# Mutating a nanobody against a Victivallis Hpt domain

The target is an Hpt domain-containing protein from Victivallis, possibly a single domain of it.

Target sequence: MKEMIVAYIRDNMGLDEEFAGELIDDYRSTITEYIGKAHAAIEASDAAEMRRIGHTIKGFSANIGAEPVRVLGLKLQEAGEAGDVAAGSGLVEEIEGAISAL

Starting nanobody: QVQLVETGGGLVQPGGSLRLSCAASGFDISENIMGWARQVPGKGLEWVSYIFISGKEHYQDSVKGRFTISRDNAKSTVYLQMNSLKPEDTAVYYCATWSDDDDSGGPIQSWGQGTQVTVSS

The two are predicted to dock like this:
């Protein structure tokens, strides 16, 4: 995933690889914060908040080309729209696993 | 529909200052990376500055310490404060974003019409 993000940043944002590391660090920190918020929303059975967090994770990931996490964020958003809080825990764990590999 | 409108350009003397504004509509600027690029006469586009979702700012070396990017989320507006302007800063300045396309689920690069900045003695 890291090489894909670096290529995306270079090809689509016009930034060189020196700056890609800073973007990736900022992205990882931001998604980690939202993982914590997602866990809290799931524990509270707050489907609307889970939807909002999923949408935010999807958007952050799209901005830097983190496609695997963008897809997971979209799924988390869709689960929240459906009121399916139970599906959220597995999706958040997948997002956490993807971020830890950065 | 995503729209970006740049304003605030003009003619200034070397050492002068300008503040560019980018009015954004159709998306939430707080959830997107926002940036400024410029088209220098006779050259391609080059990035100038980005503001990340976290609020962290990034600048190309030639403008660092002279330019400041900022945003006002309540007004959906991004600013570029340009100080100590030089003739080589002469360009058309564009506001840019990478917004998510809810219909396709993929990223879309968008930018406005641009605003001219001319630095001449």
């Amino acid at each position: 995933m890291k090489e894909m993000i670096v290529a995306y940043i270079r090809d689509n944002m016009g930034l060189d690889e020196e700056f890609a590391g800073e973007l990736i660090d900022d992205y990882r920190s931001t998604i980690t914060e939202y993982i914590g918020k997602a866990h809290a929303a799931i524990e509270a059975s707050d489907a609307a908040e889970m939807r909002r967090i999923g949408h935010t994770i999807k958007g952050f990931s799209a901005n830097i080309g983190a496609e695997p996490v963008r897809v997971l964020g979209l799924k988390l958003q869709e689960a929240g729209e459906a009121g399916d809080v139970a599906a959220g825990s597995g999706l958040v764990e997948e997002i956490e696993g993807a971020i830890s590999a950065l | 529909q995503v729209q970006l409108v740049e304003t605030g350009g003009g003619l200034v003397q070397p050492g002068g200052s300008l503040r560019l504004s980018c009015a954004a509509s159709g998306f939430d600027i707080s959830e997107n990376i926002m940036g400024w690029a410029r088209q220098v006469p006779g050259k391609g586009l080059e990035w100038v500055s980005y503001i990340f979702i976290s609020g962290k700012e990034h600048y190309q070396d030639s403008v660092k310490g002279r330019f400041t990017i900022s945003r006002d989320n309540a007004k959906s507006t991004v600013y570029l404060q340009m100080n100590s302007l030089k003739p080589e800063d002469t360009a058309v300045y564009y506001c840019a974003t990478w917004s998510d396309d809810d219909d396709s689920g993929g990223p879309i690069q968008s930018w406005g019409q641009g605003t001219q900045v001319t630095v001449s003695s």

All structures and binding outcomes here come from prediction, not experiment. Numbering is sequential along each chain, with no antibody scheme. Mutations are always the binder's, and each step is compared with the parent sequence, the best design so far.

The nanobody starts on a mostly helical face. Its CDR2 uses Tyr50, Phe52 and His58 to cover target Leu15, Phe19 and Leu23, while Ser54 and Lys56 bond to target Asp26. Binder Ile33 in CDR1 and Trp98 in CDR3 rest on target Met13 and Asn63, and binder Asp100 pairs with target Lys58.

## Step 1: E31W, F52K

Should E31W and F52K be adopted, the target is predicted to be held more weakly. No reliable pose emerges. Binder Glu31 only grazes the target, whereas Phe52 packs against target Leu23 and Asp26, so trading that ring for a charge is the likelier cause. The parent sequence stays.

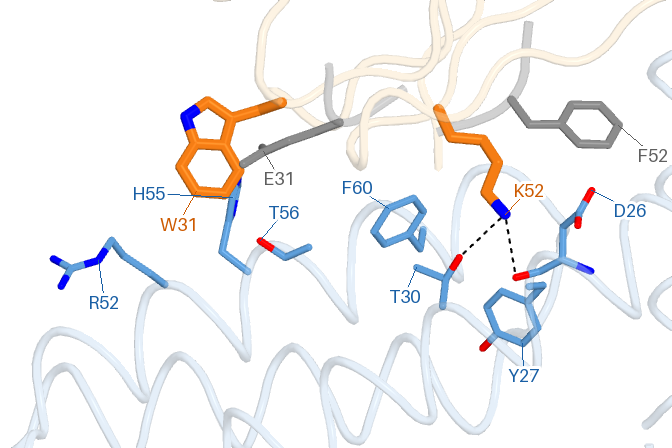
F52K and E31W near target Asp26, Thr56 and Phe60, with old side chains gray, new ones orange and target residues blue. The close-ups each come from a single predicted structure, whose polar contacts are dashed; some don't hold up in repeat predictions, and the text doesn't count them.

## Step 2: Y59F, G105Q, G106N

When Y59F, G105Q and G106N are modeled, the complex is essentially unaffected. Binder position 59 loses a faint touch on target Phe19, Gln105 brushes target Glu67 and Arg70, and Asn106 finds no lasting partner. These peripheral mutations are dropped.

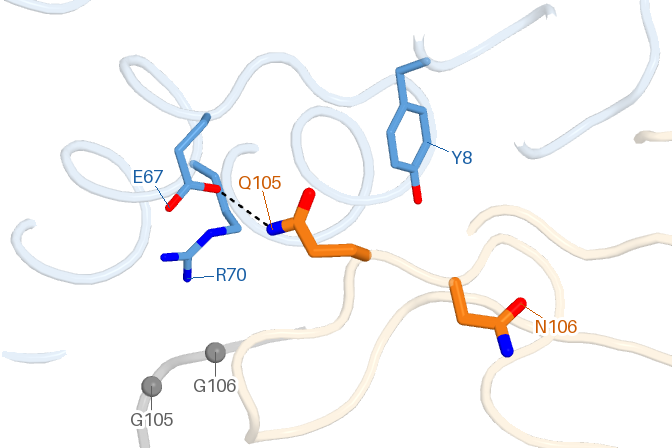
G105Q and G106N near target Tyr8, Glu67 and Arg70, with the old binder laid onto the new pose.

## Step 3: H58Y, S104I

For the H58Y/S104I variant, the predicted interface binds no differently. Binder Tyr58 keeps histidine's contact with target Phe19, adds packing on Glu22 and Leu23, and hydrogen-bonds to the Glu22 backbone. Ile104 stays clear of the target. The broader contact brings no net gain, and neither mutation is kept.

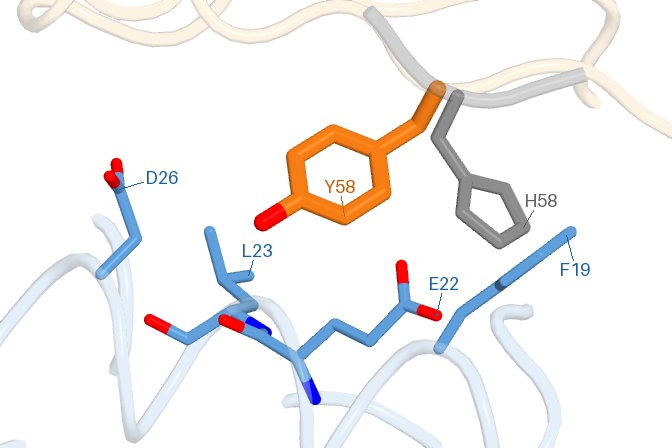
H58Y beside target Phe19, Glu22 and Leu23.

## Step 4: F52W, W98Y, G105E

In the F52W/W98Y/G105E variant, computed recognition of the target is about the same. Binder Trp52 reaches further, to target Tyr27, Thr30 and Ile64, while Glu105 engages nothing. However, binder Tyr98 gives up packing on target Asn63, and binder Ile33 loses its bond to that residue. Gains and losses may cancel, and the parent sequence stands.

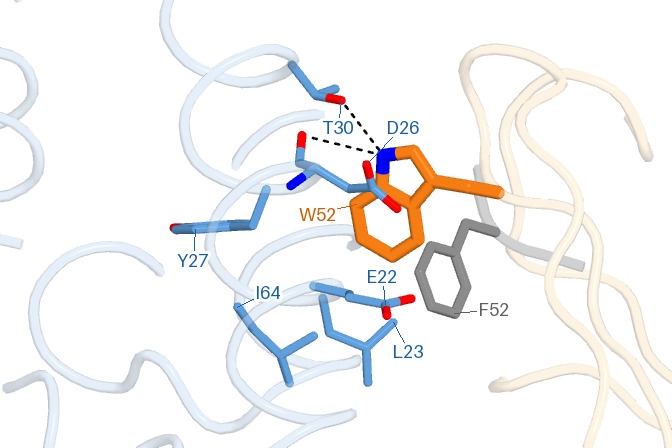
F52W among target Leu23, Asp26, Tyr27, Thr30 and Ile64.

## Step 5: I33T, H58W, W98F

Should I33T, H58W and W98F be adopted, the target is expected to be held far more tightly. The pose shifts. Binder Thr33 keeps the backbone bond to target Asn63 and adds a hydrogen bond that isoleucine's side chain cannot make. The smaller Phe98 stays on target Met13 and bonds to Asn63 through its backbone.

Binder Trp58 trades a hydrogen bond with target Glu22 for packing across Leu15 and Phe19, and binder Phe52 and Lys56 also settle on Phe19. Better cover of this hydrophobic patch plausibly helps, though no mutation can be credited alone. This becomes the parent sequence.

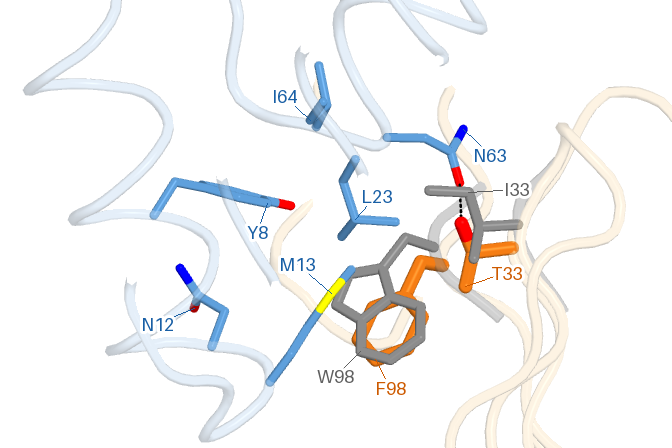
W98F and I33T near target Asn12, Met13 and Asn63.

## Step 6: Y50M, S54N

When Y50M and S54N are modeled, the complex is strongly destabilized. Binder Met50 still packs on target Met13 and Leu15 but lacks the hydroxyl that bonds to the Met13 backbone. Asn54 keeps the hydrogen bond to target Asp26 without serine's packing, and binder Phe98 loses its bond to target Asn63. Hydrophobic contact alone seems insufficient here, and both are discarded.

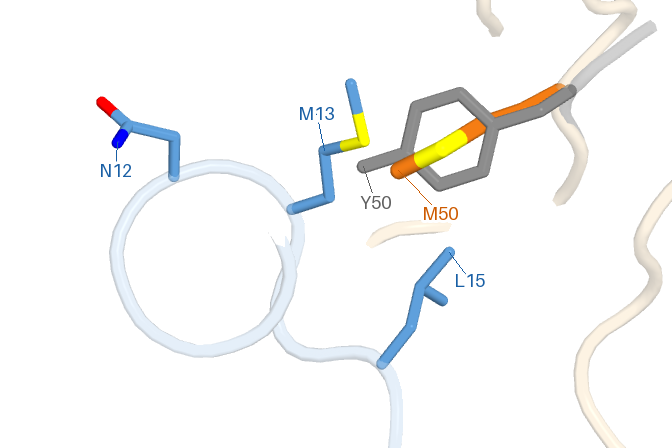
Y50M beside target Asn12, Met13 and Leu15.

## Step 7: S30P, F98I

For the S30P/F98I variant, the interface is predicted to bind worse. Binder position 30 is off the interface either way. Ile98 packs on target Asn63 but loses the backbone bond to it and the contact with Met13, suggesting that a branched chain fits less well than the flat ring. The parent sequence remains.

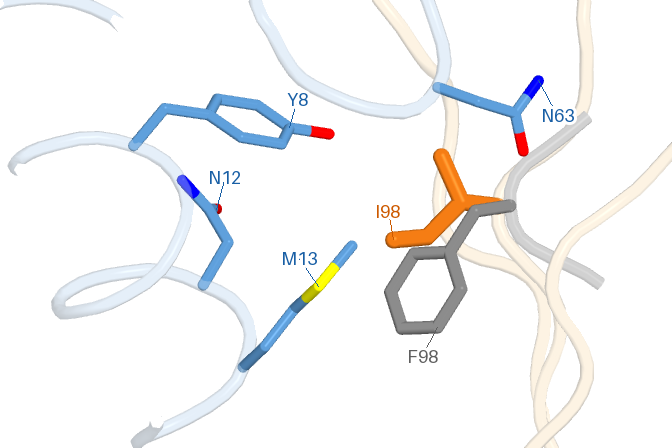
F98I near target Met13 and Asn63.

## Step 8: N32Y, F52K, F98I

In the N32Y/F52K/F98I variant, predicted recognition is much poorer. The binder cannot be placed with confidence. Parental Asn32 only skims target Asn63, but Phe52 sits among target Met13, Leu15, Phe19 and Leu23, where burying a charge is probably costly. With Phe98 also gone, the blame cannot be divided. None is kept.

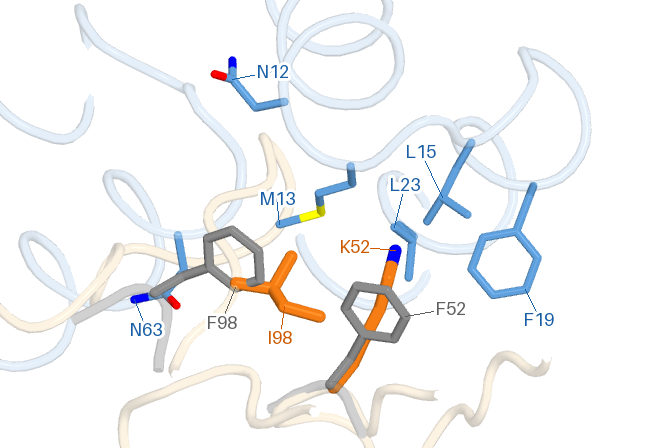
F52K and F98I near target Met13, Phe19, Leu23 and Asn63, with the variant laid onto the earlier pose.

## Step 9: K56Y, F98Y

Should K56Y and F98Y be adopted, the modeled hold on the target is far weaker. No dependable pose is found. Tyrosine cannot reproduce binder Lys56's salt bridge with target Glu22, and an added hydroxyl at 98 may fit poorly in the shifted pose, although it was tolerated in step 4. Both are dropped.

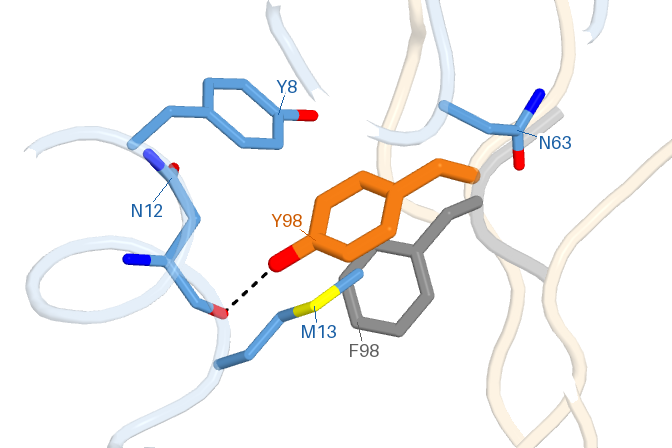
F98Y near target Asn12, Met13 and Asn63.

## Step 10: F52Q, I53L, S54D

When F52Q, I53L and S54D are modeled, the complex is greatly destabilized. Its geometry is left uncertain. Binder Gln52 replaces a ring on the hydrophobic patch, Leu53 reshapes the side chain facing target Phe60, and Asp54 would risk repulsion from target Asp26. Any could contribute, and the parent sequence is retained.

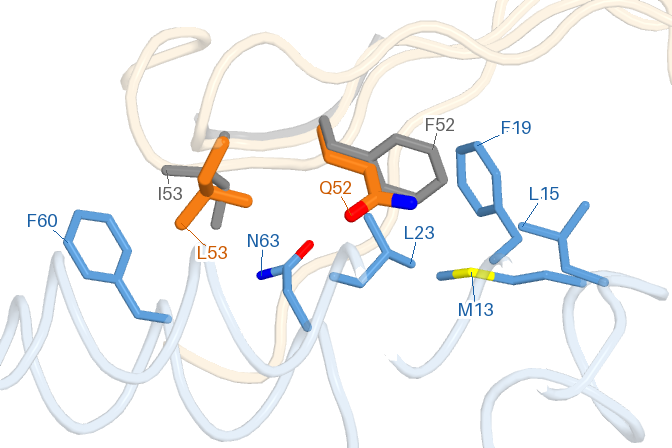
F52Q and I53L near target Phe19, Leu23 and Phe60, with the variant laid onto the earlier pose.

## Step 11: W58Y, F98R, D102E

For the W58Y/F98R/D102E variant, the computed interface binds much worse. Binder Tyr58 still covers target Leu15 and Phe19, Arg98 adds hydrogen bonds to target Tyr8 and the Asn12 backbone, and Glu102 reaches target His55. These contacts do not explain the loss, though the charge beside target Met13 or the smaller ring at 58 might. All are discarded.

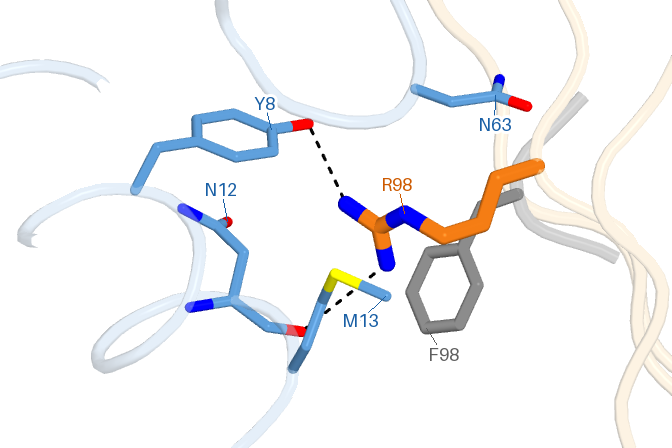
F98R among target Tyr8, Asn12, Met13 and Asn63.

## Step 12: K56R, D102E

In the K56R/D102E variant, recognition is predicted to be better. Binder Arg56 keeps lysine's packing on target Phe19 and Glu22, and its broad guanidinium group bridges to Asp26 as well as Glu22. Glu102, longer than the unengaged aspartate, forms a salt bridge with target Lys58. Either charge pairing may help, and both mutations enter the parent sequence.

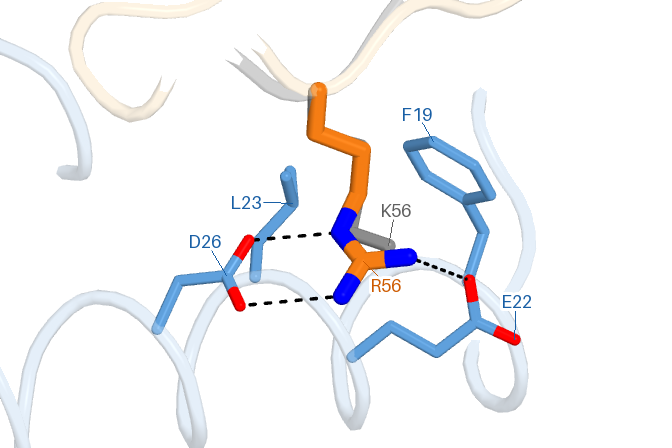
K56R beside target Phe19, Glu22 and Asp26.

## Step 13: D28T, E57L

Should D28T and E57L be adopted, the target is expected to be held about equally tightly. Binder position 28 has no persistent contact, and position 57 merely brushes target Phe19 before and after. The parent sequence is unchanged.

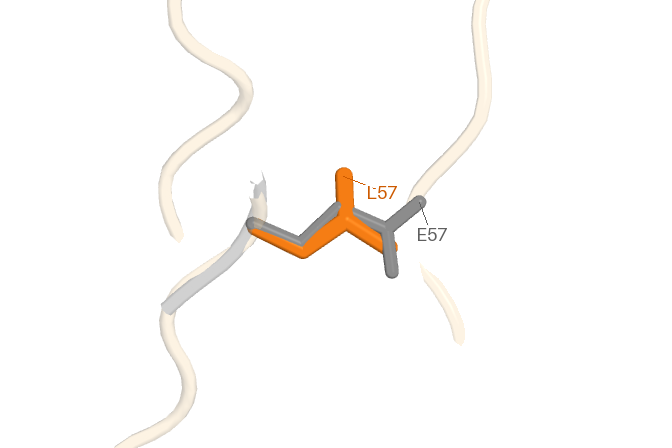
E57L, with no target residue near enough to draw.

## Step 14: E31Y, G105Q, Q109L

When E31Y, G105Q and Q109L are modeled, the complex is about as stable as before. Binder Tyr31 turns a glancing contact into packing on target Thr56 and Phe60, while positions 105 and 109 lose faint contacts. A ring seems tolerated at this edge without clear benefit, and none is carried forward.

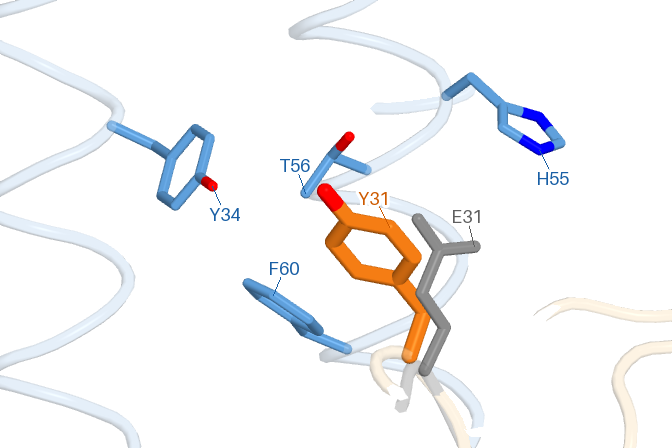
E31Y near target His55, Thr56 and Phe60.

## Step 15: D28T, I53P

For the D28T/I53P variant, the modeled interface binds better. Binder Thr28 remains away from the target. Pro53 keeps packing on target Phe60 but leaves Asn63, and binder Phe52 leaves target Leu15. The contacts do not explain the gain; proline may stiffen CDR2 in a favorable shape, since D28T brought no evident benefit in step 13. Both join the parent sequence.

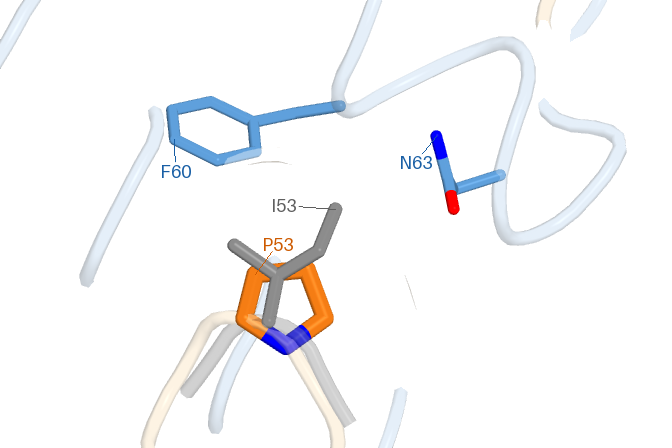
I53P beside target Phe60 and Asn63.

## Step 16: R56K, F98I

In the R56K/F98I variant, expected recognition is far poorer. Binder Lys56 reproduces arginine's contacts, salt bridges included. Ile98 keeps target Met13 but loses Asn12, and binder Thr33 comes off Met13. This points toward position 98, as in step 7, without clearing lysine. Neither is kept.

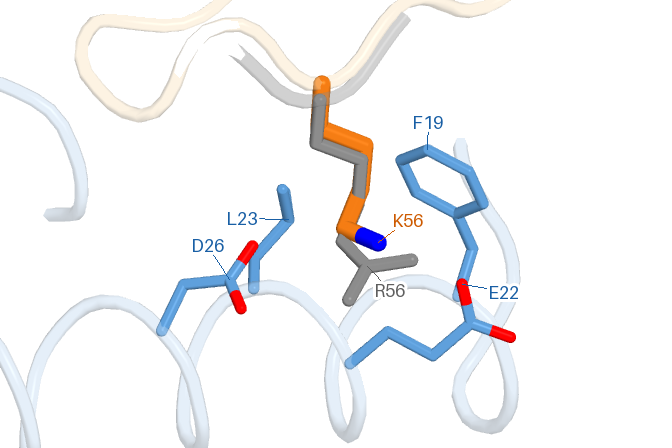
R56K beside target Phe19, Glu22 and Asp26.

## Step 17: W58Y, F98G, P107A

Should W58Y, F98G and P107A be adopted, the predicted hold is much weaker. No convincing complex forms. Each mutation shrinks a packing residue of the binder: Trp58 on target Leu15 and Phe19, Phe98 on Asn12 and Met13, and Pro107 on Tyr8. Lost surface is the likely cause, and the parent sequence stays.

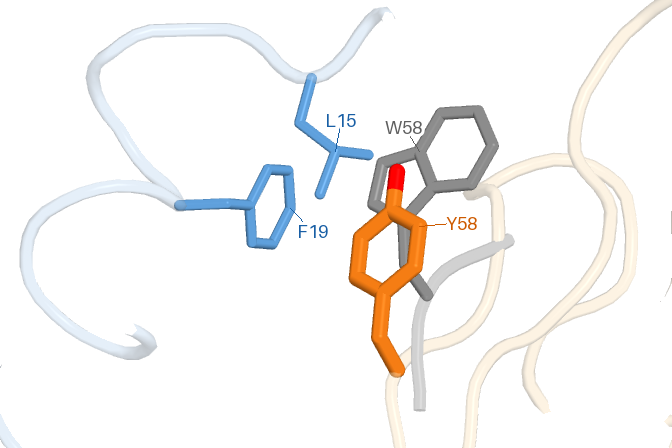
W58Y near target Leu15 and Phe19.

## Step 18: Y50K, S54P, F98L

When Y50K, S54P and F98L are modeled, the complex is severely destabilized. The binder's placement is unresolved. It loses the hydroxyls that bond Tyr50 to the target's Met13 backbone and Ser54 to target Asp26, along with the ring at 98. These losses probably compound, and all are dropped.

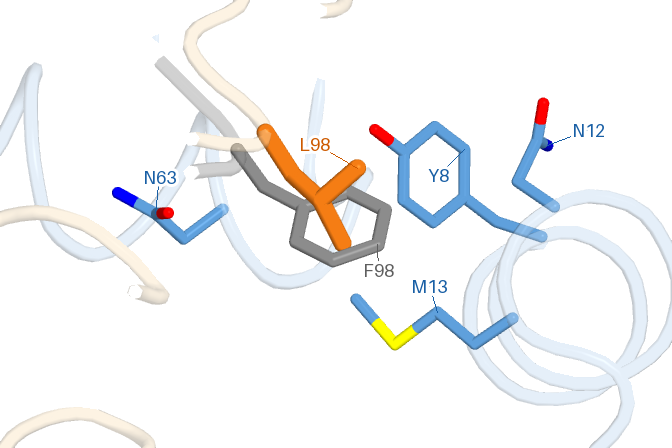
F98L near target Asn12, Met13 and Asn63.

## Step 19: R56L, F98H

For the R56L/F98H variant, the interface is computed to bind worse. Binder Leu56 packs on target Phe19, Leu23 and Asp26 but cannot form salt bridges, and the more polar His98 only grazes target Met13 and Asn63. Binder Glu31, Asn32 and Ser54 also lose contacts, suggesting a looser fit. The parent sequence stands.

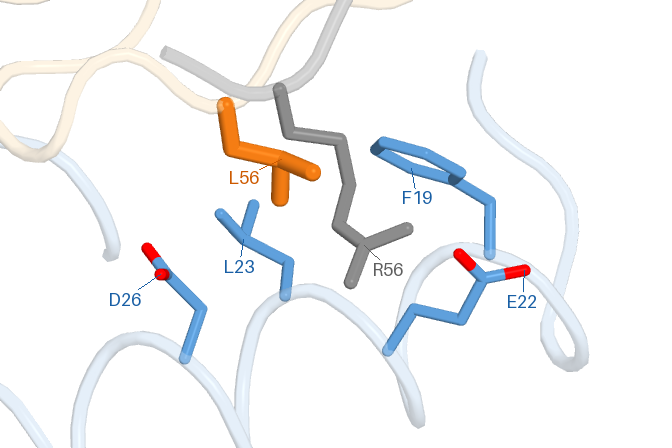
R56L near target Phe19, Glu22, Leu23 and Asp26.

## What the target wants

The best design comes from step 15 and is predicted to bind far better than the start, with a confidently modeled interface. It carries D28T, I33T, I53P, K56R, H58W, W98F and D102E.

Final nanobody: QVQLVETGGGLVQPGGSLRLSCAASGFTISENTMGWARQVPGKGLEWVSYIFPSGREWYQDSVKGRFTISRDNAKSTVYLQMNSLKPEDTAVYYCATFSDDEDSGGPIQSWGQGTQVTVSS

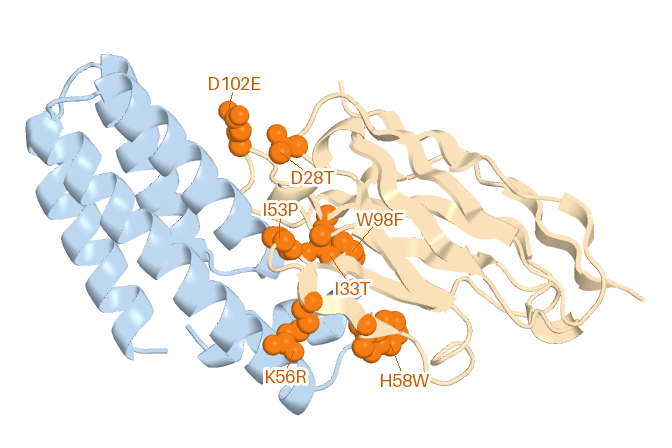
The final complex, with the target pale blue, the binder pale orange and side chains that differ from the start as orange spheres.

Because mutations came in groups, individual preferences are inferences. The predictions favor aromatic cover of target Met13, Leu15, Phe19 and Leu23 by binder Tyr50, Phe52, Trp58 and Phe98. Around that patch they favor hydroxyls: binder Thr33 for target Asn63, Tyr50 for the Met13 backbone and Ser54 for Asp26. Binder Pro53 suits target Phe60. Complementary charges complete the interface, with binder Arg56 facing target Glu22 and Asp26, and binder Asp100 and Glu102 facing target Lys58.

The predictions disfavor lysine or glutamine at binder position 52, losing the hydroxyl at 50 or 54, and removing the positive charge at 56. Every variant that replaces Phe98 fares worse. Mutations at peripheral binder positions such as 57, 59 and 104 to 106 show little effect, and extra contacts alone do not ensure better predicted binding.